# Designing a Minibinder Against an IS200-Like Transposase Domain

An arginine projects from a loop of the target, a bacterial transposase IS200-like domain-containing protein, placing a positive charge beside a largely hydrophobic surface of strands and helices. A 79-residue minibinder is modelled against this site.

Target sequence: MSLHSYTKLWTHIIWETLNREKLLNEKAAKTISEYLFNYSKEKNIFMKINYVNPEHVHALIDQPTNLSMEDIVKLFKGSSSHFINQERIIQGKFSWGRGYAAFSVSESQLEKVVEYIKNQKEHHRLKSYTGEYELFMKKYGLGDLIKPALTEGGAETLEVGT

Starting binder sequence: DEEEELAEIEFYFDILEFLAVISKNPPVIKELAALLIAAERAIEEGDHDEMRRLMAEFRELLKKNFGPLIRVDPDNFTQ

This is the structural model for those sequences.
């Protein structure tokens, strides 16, 4: 059958370790990342990129039309938790936390999202979530307090060059 | 307990960091961030009632602007 239909459903998925415990050192994270990528190929789920942090995971996929988001997350979490325990990737029993977050990504935003995922180490290098978050907000024009009349429509006020 | 509450807040920060990348509504993202920061301070000060009130407000604002978050229970996956 020739392909006469085309879908592109970029989806960014986030999930965490049970209780957000920092269990995944750099070696474990690399191993799990490679496992997730290979598993996605086995399941015919195109994975553009993933990043495994010590306590949470980002994955960017092109969501296939034959699997629900729930099915996809169950597959990734279930398969990888079994792998982690069987191969004893960490000391003790490993479990993912309940739930996930998933967001659609437009084609025009794809590059930004890929760069965000690539740079996870930089985003979490400082323990201060306030400092890191303010830098991120400033990058997207969100550095000021809420100004309903001035922030409508994304207008930018450029000031002081140097 | 306190550890579980902090883990939930940190997960919402991960979500919010991503929403800031793709969102076209900067004032809402700022307001959501302020609520999370206030909720974490409430935990640090031992005021768990205030933390829960702030998190309820956070979840309502998030749902209003981005729809409900869906959770999937991984415990049902059999090997």
């Amino acid at each position: 059958m020739s392909l006469h239909s085309y879908t592109k459903l970029w989806t960014h998925i986030i999930w965490e370790t049970l209780n957000r415990e920092k269990l995944l050192n750099e070696k474990a994270a690399k191993t799990i990342s490679e496992y997730l990528f290979n598993y996605s190929k086995e399941k015919n789920i195109f994975m553009k990129i993933n990043y495994v942090n010590p306590e949470h995971v980002h994955a960017l996929i092109d969501q296939p039309t034959n699997l629900s988001m729930e099915d996809i997350v169950k597959l990734f979490k279930g398969s990888s938790s079994h792998f982690i325990n069987q191969e004893r990737i960490i000391q003790g029993k490993f479990s993912w936390g309940r739930g996930y977050a998933a967001f659609s990504v437009s084609e025009s935003q794809l590059e930004k999202v890929v760069e965000y995922i690539k740079n996870q180490k930089e985003h979490h290098r400082l323990k201060s979530y306030t400092g890191e978050y303010e830098l991120f907000m400033k990058k997207y024009g969100l550095g000021d307090l809420i100004k309903p009349a001035l922030t409508e429509g994304g207008a930018e006020t450029l000031e002081v060059g140097t | 307990d306190e550890e579980e509450e902090l883990a939930e807040i940190e997960f919402y920060f991960d979500i919010l960091e991503f929403l800031a990348v793709i969102s076209k509504n900067p004032p809402v993202i700022k307001e959501l961030a302020a609520l999370l920061i206030a909720a974490e301070r409430a935990i640090e000060e031992g005021d768990h009632d205030e933390m829960r009130r702030l998190m309820a407000e956070f979840r309502e604002l998030l749902k209003k602007n981005f729809g409900p978050l869906i959770r999937v229970d991984p415990d049902n996956f059999t090997q």

All structures and changes in binding described here are computed, not measured in the laboratory.

In the starting design, Glu10 and Asp14 of the binder's first helix form salt bridges with that arginine, target Arg20. Binder Phe11, Ile15 and Phe18 cover the target's strands, the second helix lies near target Met137 and Leu142, and the C-terminal loop reaches target Gly99. Each variant introduces mutations into the best binder so far, called the reference.

## The terminal loop and the end of the first helix

The first variant combines Glu31Gln with Phe77His and ranks about level with the reference. Binder Gln31 finds target Val160, while His77 gives up the phenylalanine's contacts with target Lys74 and Gly78. The binder shifts and loses other loop contacts, suggesting that the loop contributes little in this arrangement. Neither mutation is kept.

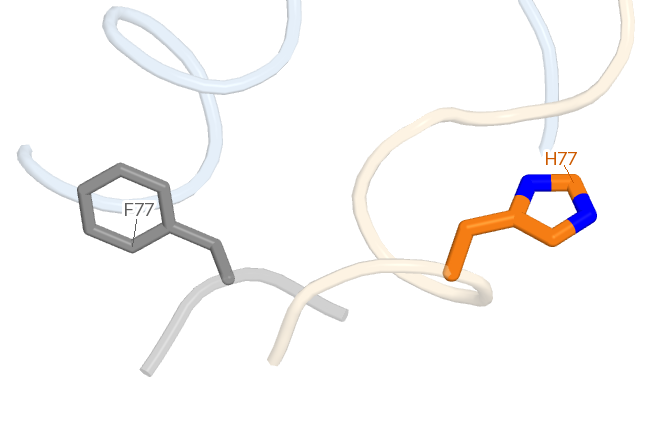
Phe77His is shown with the old binder overlaid on the new pose, the old side chain gray and the new one orange; target residues, blue in other close-ups, are too distant to appear. Dashes in these pictures mark polar contacts in a single prediction; a bond that most other predictions lack is treated as absent in the text.

Val21Ile with Ile22His is predicted to diminish binding greatly. In the reference, binder Val21 sits against target Lys112, Tyr116 and Tyr140, and binder Ile22 meets target Gln109 through packing and a backbone hydrogen bond. The variant cannot be placed reliably, so crowding at position 21 and added polarity at position 22 are only possible explanations. The reference stands.

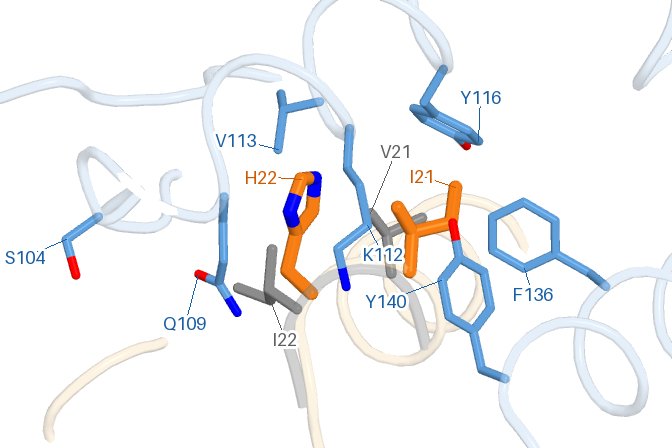
Val21Ile and Ile22His are overlaid on the earlier pose, near target Gln109, Lys112, Tyr116 and Tyr140.

Glu4Lys and Arg71Lys together are predicted to be harmless, but bring no gain and are not retained. Binder Glu4 only grazes target Asn19, and its replacement has no lasting partner. Binder Arg71 rests on target Gly99, whereas Lys71 merely brushes that residue and target Tyr100. Again the pose shifts and the loop sheds contacts at little apparent cost.

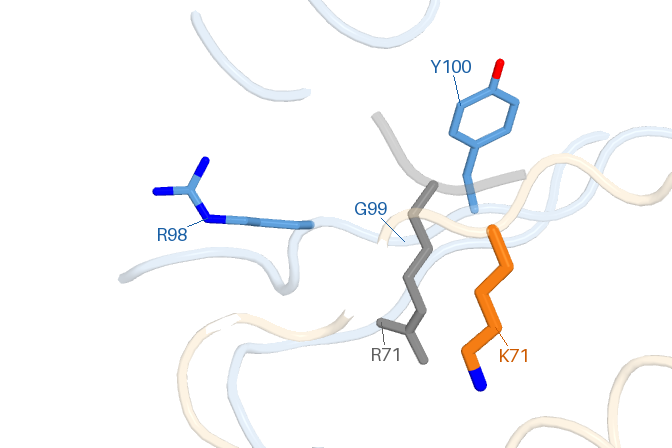
Arg71Lys is shown beside target Arg98, Gly99 and Tyr100.

A variant carrying Phe18Trp and Ile22Gln is expected to be a much weaker binder and is discarded. Binder Phe18 occupies a pocket lined by target His12, Phe103, Val113 and Tyr116. The larger indole may not fit there, or glutamine may be a poor substitute for isoleucine against target Gln109. With no dependable model of this complex, the question stays open.

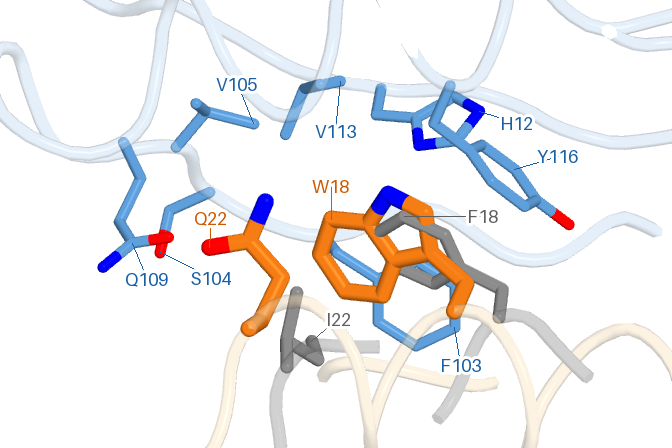
Phe18Trp and Ile22Gln appear among target His12, Phe103, Gln109, Val113 and Tyr116.

## The edge of the target's sheet

Glu40Lys with Ile70Leu produces a large predicted gain and becomes the reference. Binder Glu40 has no stable partner, but Lys40 lies against target Tyr133 and hydrogen bonds to it. Binder Ile70 scarcely reaches target Tyr100, while Leu70, which branches farther from the backbone, settles on target Phe103.

The pose also moves. Binder Leu16 meets target Phe136, binder Glu17 bonds to target His123, and binder Leu69, Arg71 and Phe77 make main-chain hydrogen bonds with target Ser104, Ala102 and Tyr100, respectively. This strand-like pairing plausibly contributes, although neither mutation can be credited alone.

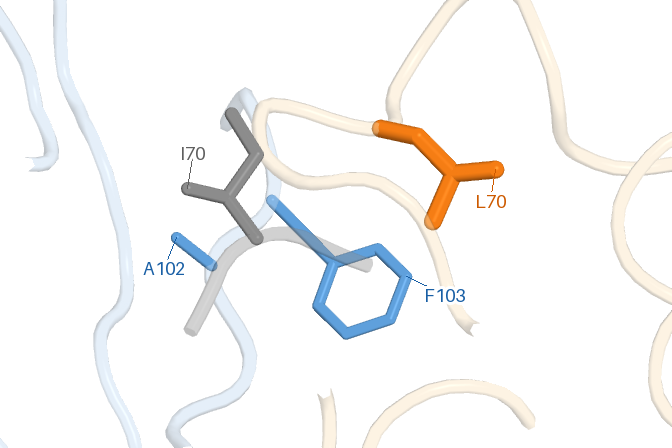
Ile70Leu is shown near target Ala102 and Phe103, with the old binder overlaid on the new pose.

## Along the first helix and the loop

With Glu17Arg and Val72Ser, the design ranks far lower, and both are rejected. Binder Arg17 still touches target Phe136, but loses the bond to target His123 and brings positive charge close to target Arg20. Binder Ser72 abandons the valine's packing against target Tyr100 and Ala101. The pose shifts and the main-chain bond to target Ser104 disappears, so repulsion and a loosened loop may both contribute.

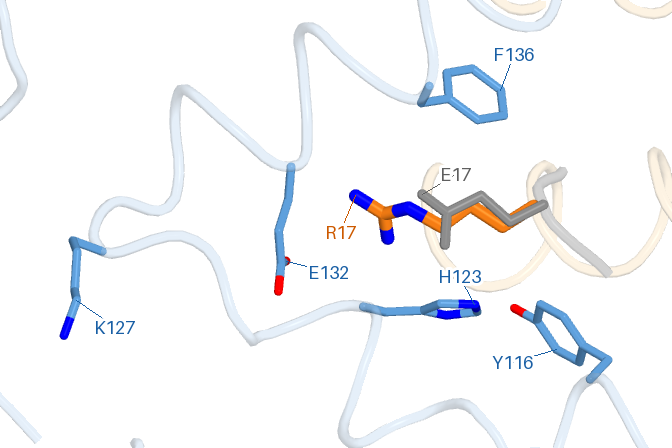
Glu17Arg is shown with target Tyr116, His123, Lys127, Glu132 and Phe136.

Glu10Gly plus Phe18Ala is predicted to be harmful and is set aside. Binder Gly10 cannot form a salt bridge with target Arg20, and Ala18 hardly reaches the walls of the pocket around target Phe103. The binder shifts, and its Arg71 loses hydrogen bonds to target Thr11 and Gln63. An underfilled pocket is a likely cause, and glycine may also destabilize the helix.

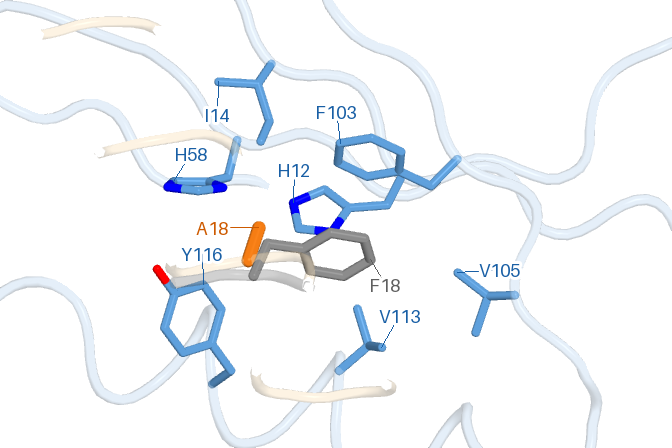
Phe18Ala is shown among target His12, Ile14, Phe103, Val113 and Tyr116.

Pairing Glu17Asp with Asn76Asp gives a large predicted loss, leaving the reference unchanged. The shorter binder Asp17 hydrogen bonds to target Tyr116 instead of His123, and binder Ala7, Ala20 and Ala33 lose packing contacts. Binder residue 76 only skims target Gly99 and Tyr100 in either form. Reach at position 17 may matter, but the new charge at position 76 cannot be excluded.

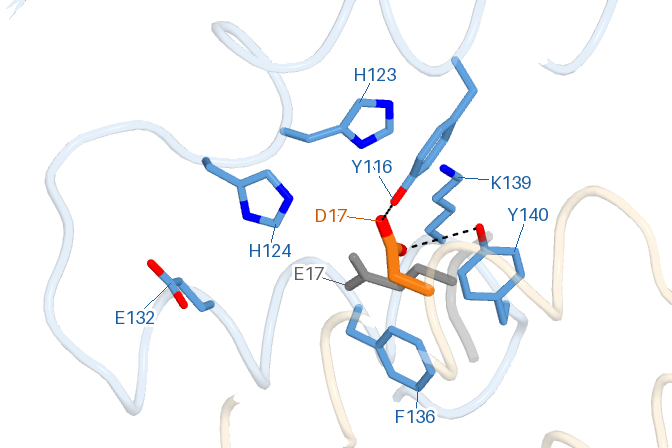
Glu17Asp appears with target Tyr116, His123, Phe136 and Tyr140.

Ala7Val and Phe77Tyr are predicted to diminish binding sharply and are not carried forward. Binder Val7 keeps the alanine's contact with target Arg20 and adds target Asn19. Binder Tyr77, like phenylalanine, bonds through its backbone to target Tyr100 and rests on target Ala101. These contacts do not explain the loss.

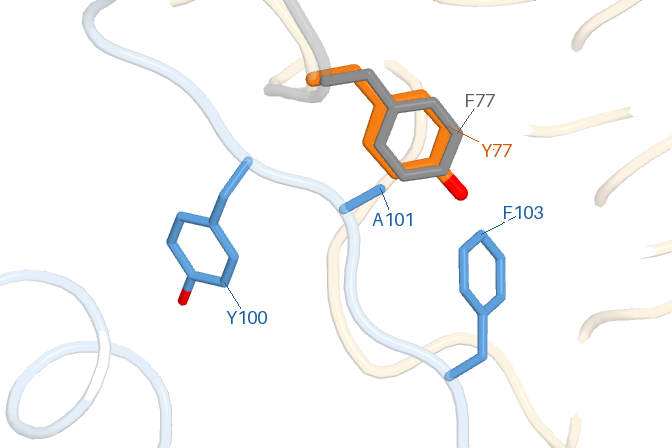
Phe77Tyr is shown beside target Tyr100, Ala101 and Phe103.

The variant with Glu10Gln and Phe77Ile ranks far lower and is dropped. Binder Gln10 remains against target Arg20 but lacks the charge for a salt bridge, and binder Ala7 loses touch with the same arginine. Binder Ile77 preserves the backbone bond to target Tyr100 but no longer covers target Ala101. Either site could account for the result.

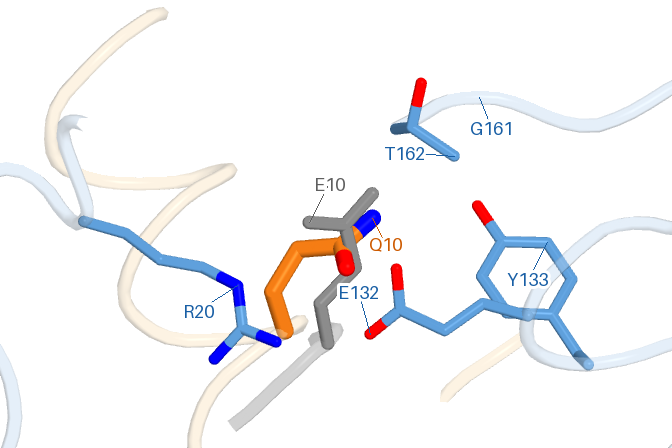
Glu10Gln is shown near target Arg20, Glu132 and Tyr133.

## The target's helical face and neighboring strands

Pro26Glu together with Arg71Lys is predicted to boost binding, and this variant becomes the reference. Binder Glu26 packs against target Tyr140, which proline only grazes. Binder Lys71 retains the arginine's hydrogen bonds to target Thr11, Gln63 and Ala102, while exchanging packing against target Phe103 for Thr11 and Met69. Binder Phe13 also gains contact with target Phe136.

Arg71Lys brings no gain when paired with Glu4Lys in the starting design. Its value may therefore depend on the repositioned loop, or the benefit here may come from replacing the proline.

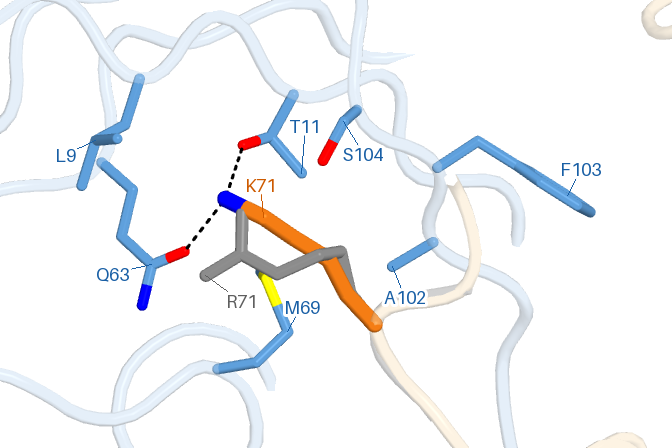
Arg71Lys is shown among target Thr11, Gln63, Met69, Ala102 and Phe103.

Introducing Lys30Leu and Gln79Trp yields what is expected to be a weaker binder, so neither is kept. The long side chain of binder Lys30 lies along target Tyr140 and Leu142, whereas Leu30 only brushes target Met137. Binder Arg41 also loses its hydrogen bond to the backbone of target Leu145. Binder residue 79 remains at the fringe of target Arg98 and Gly99, making lost reach at position 30 the more plausible cause.

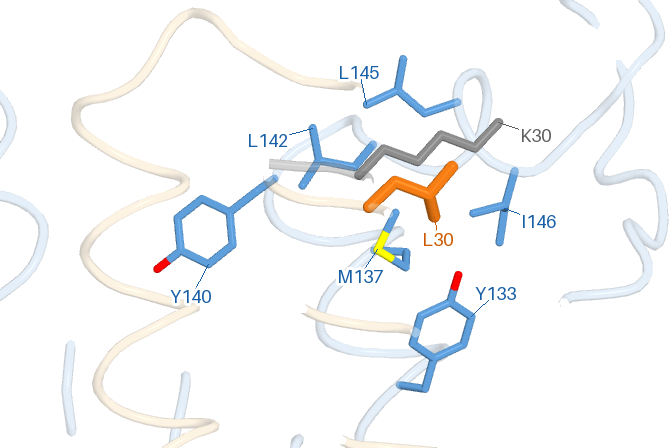
Lys30Leu appears with target Met137, Tyr140, Leu142 and Leu145.

Phe13Ile with Ile22Arg is predicted to be very harmful, and the reference stands. The ring of binder Phe13 spans target Tyr133, Phe136 and Met137, a surface isoleucine may cover poorly, while Arg22 puts a long, charged chain where isoleucine meets target Gln109. No reliable pose emerges. The same is true of the other variants that replace Ile22, which implicates that position, though it is never changed alone.

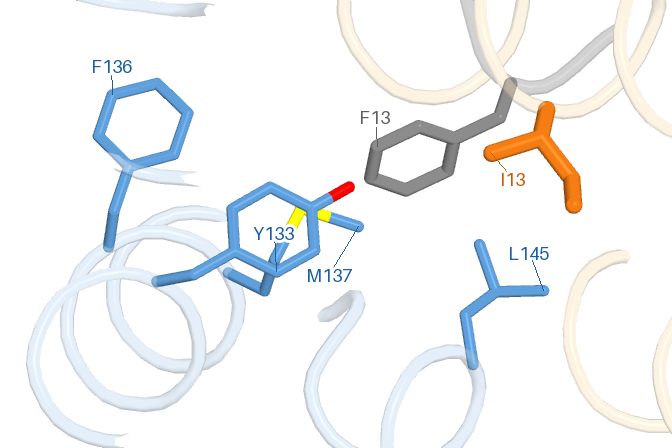
Phe13Ile is shown near target Tyr133, Phe136, Met137 and Leu145.

Lys30Arg and Ile37Val leave predicted binding essentially unchanged and are not adopted. Binder Arg30 preserves the packing against target Tyr140 and Leu142 and adds a hydrogen bond to that tyrosine's backbone. Binder Val37 keeps target Met137 but loses Leu142 and Leu145, while binder Ala34 picks up target Leu142. Small gains and losses may cancel.

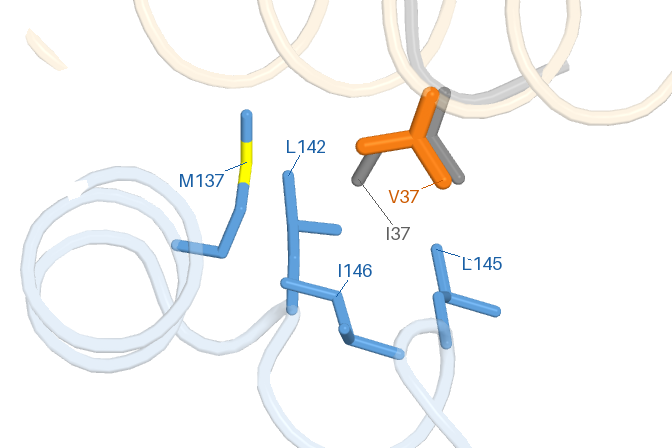
Ile37Val is shown facing target Met137, Leu142, Leu145 and Ile146.

Glu10Met with Glu26Ser ranks about the same as the reference, which is retained. Binder Met10 gives up the salt bridge but packs against target Arg20, Tyr129 and Tyr133, and removes a negative charge near target Glu132. The salt bridge thus seems replaceable when other packing compensates, which glycine and glutamine do not supply. Binder Ser26 still touches target Tyr140, suggesting that position 26 needs no charge.

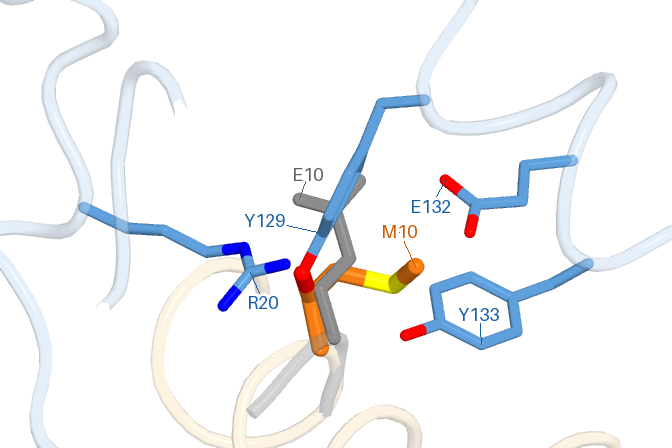
Glu10Met appears among target Arg20, Tyr129, Glu132 and Tyr133.

## The interface as a whole

The best design carries Pro26Glu, Glu40Lys, Ile70Leu and Arg71Lys, and is expected to be a much stronger binder than the starting design.

Final binder sequence: DEEEELAEIEFYFDILEFLAVISKNEPVIKELAALLIAAKRAIEEGDHDEMRRLMAEFRELLKKNFGPLLKVDPDNFTQ

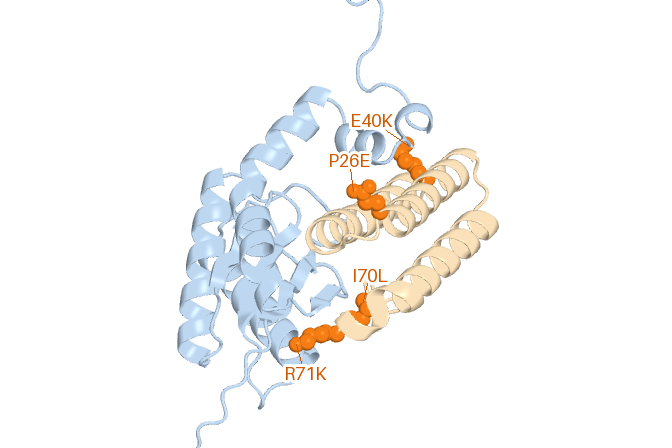
The final complex shows the target in pale blue and the binder in pale orange, with side chains that differ from the start as orange spheres.

The predictions favor a binder whose first helix presents closely fitted hydrophobic side chains: Phe11 and Ile15 over the target's strands, Phe18 in the pocket beside target Phe103, Phe13 against target Tyr133 and Phe136, and Val21 and Ile22 near target Lys112 and Gln109. Around target Arg20, the favored designs keep binder Asp14 and Glu17, with glutamate or methionine at position 10. The second helix is best served by a long lysine or arginine at position 30 and accepts glutamate or serine at position 26. In the binder's loop, Leu70, Lys71, Val72 and Phe77 combine packing with main-chain pairing along the target's sheet.

Because the mutations come in pairs, each warning is provisional. The predictions disfavor polar or charged replacements for binder Ile22, resizing Phe18, shortening Glu17 or reversing its charge, leucine at position 30, and replacing Val72 or Phe77 once the loop lies along the sheet.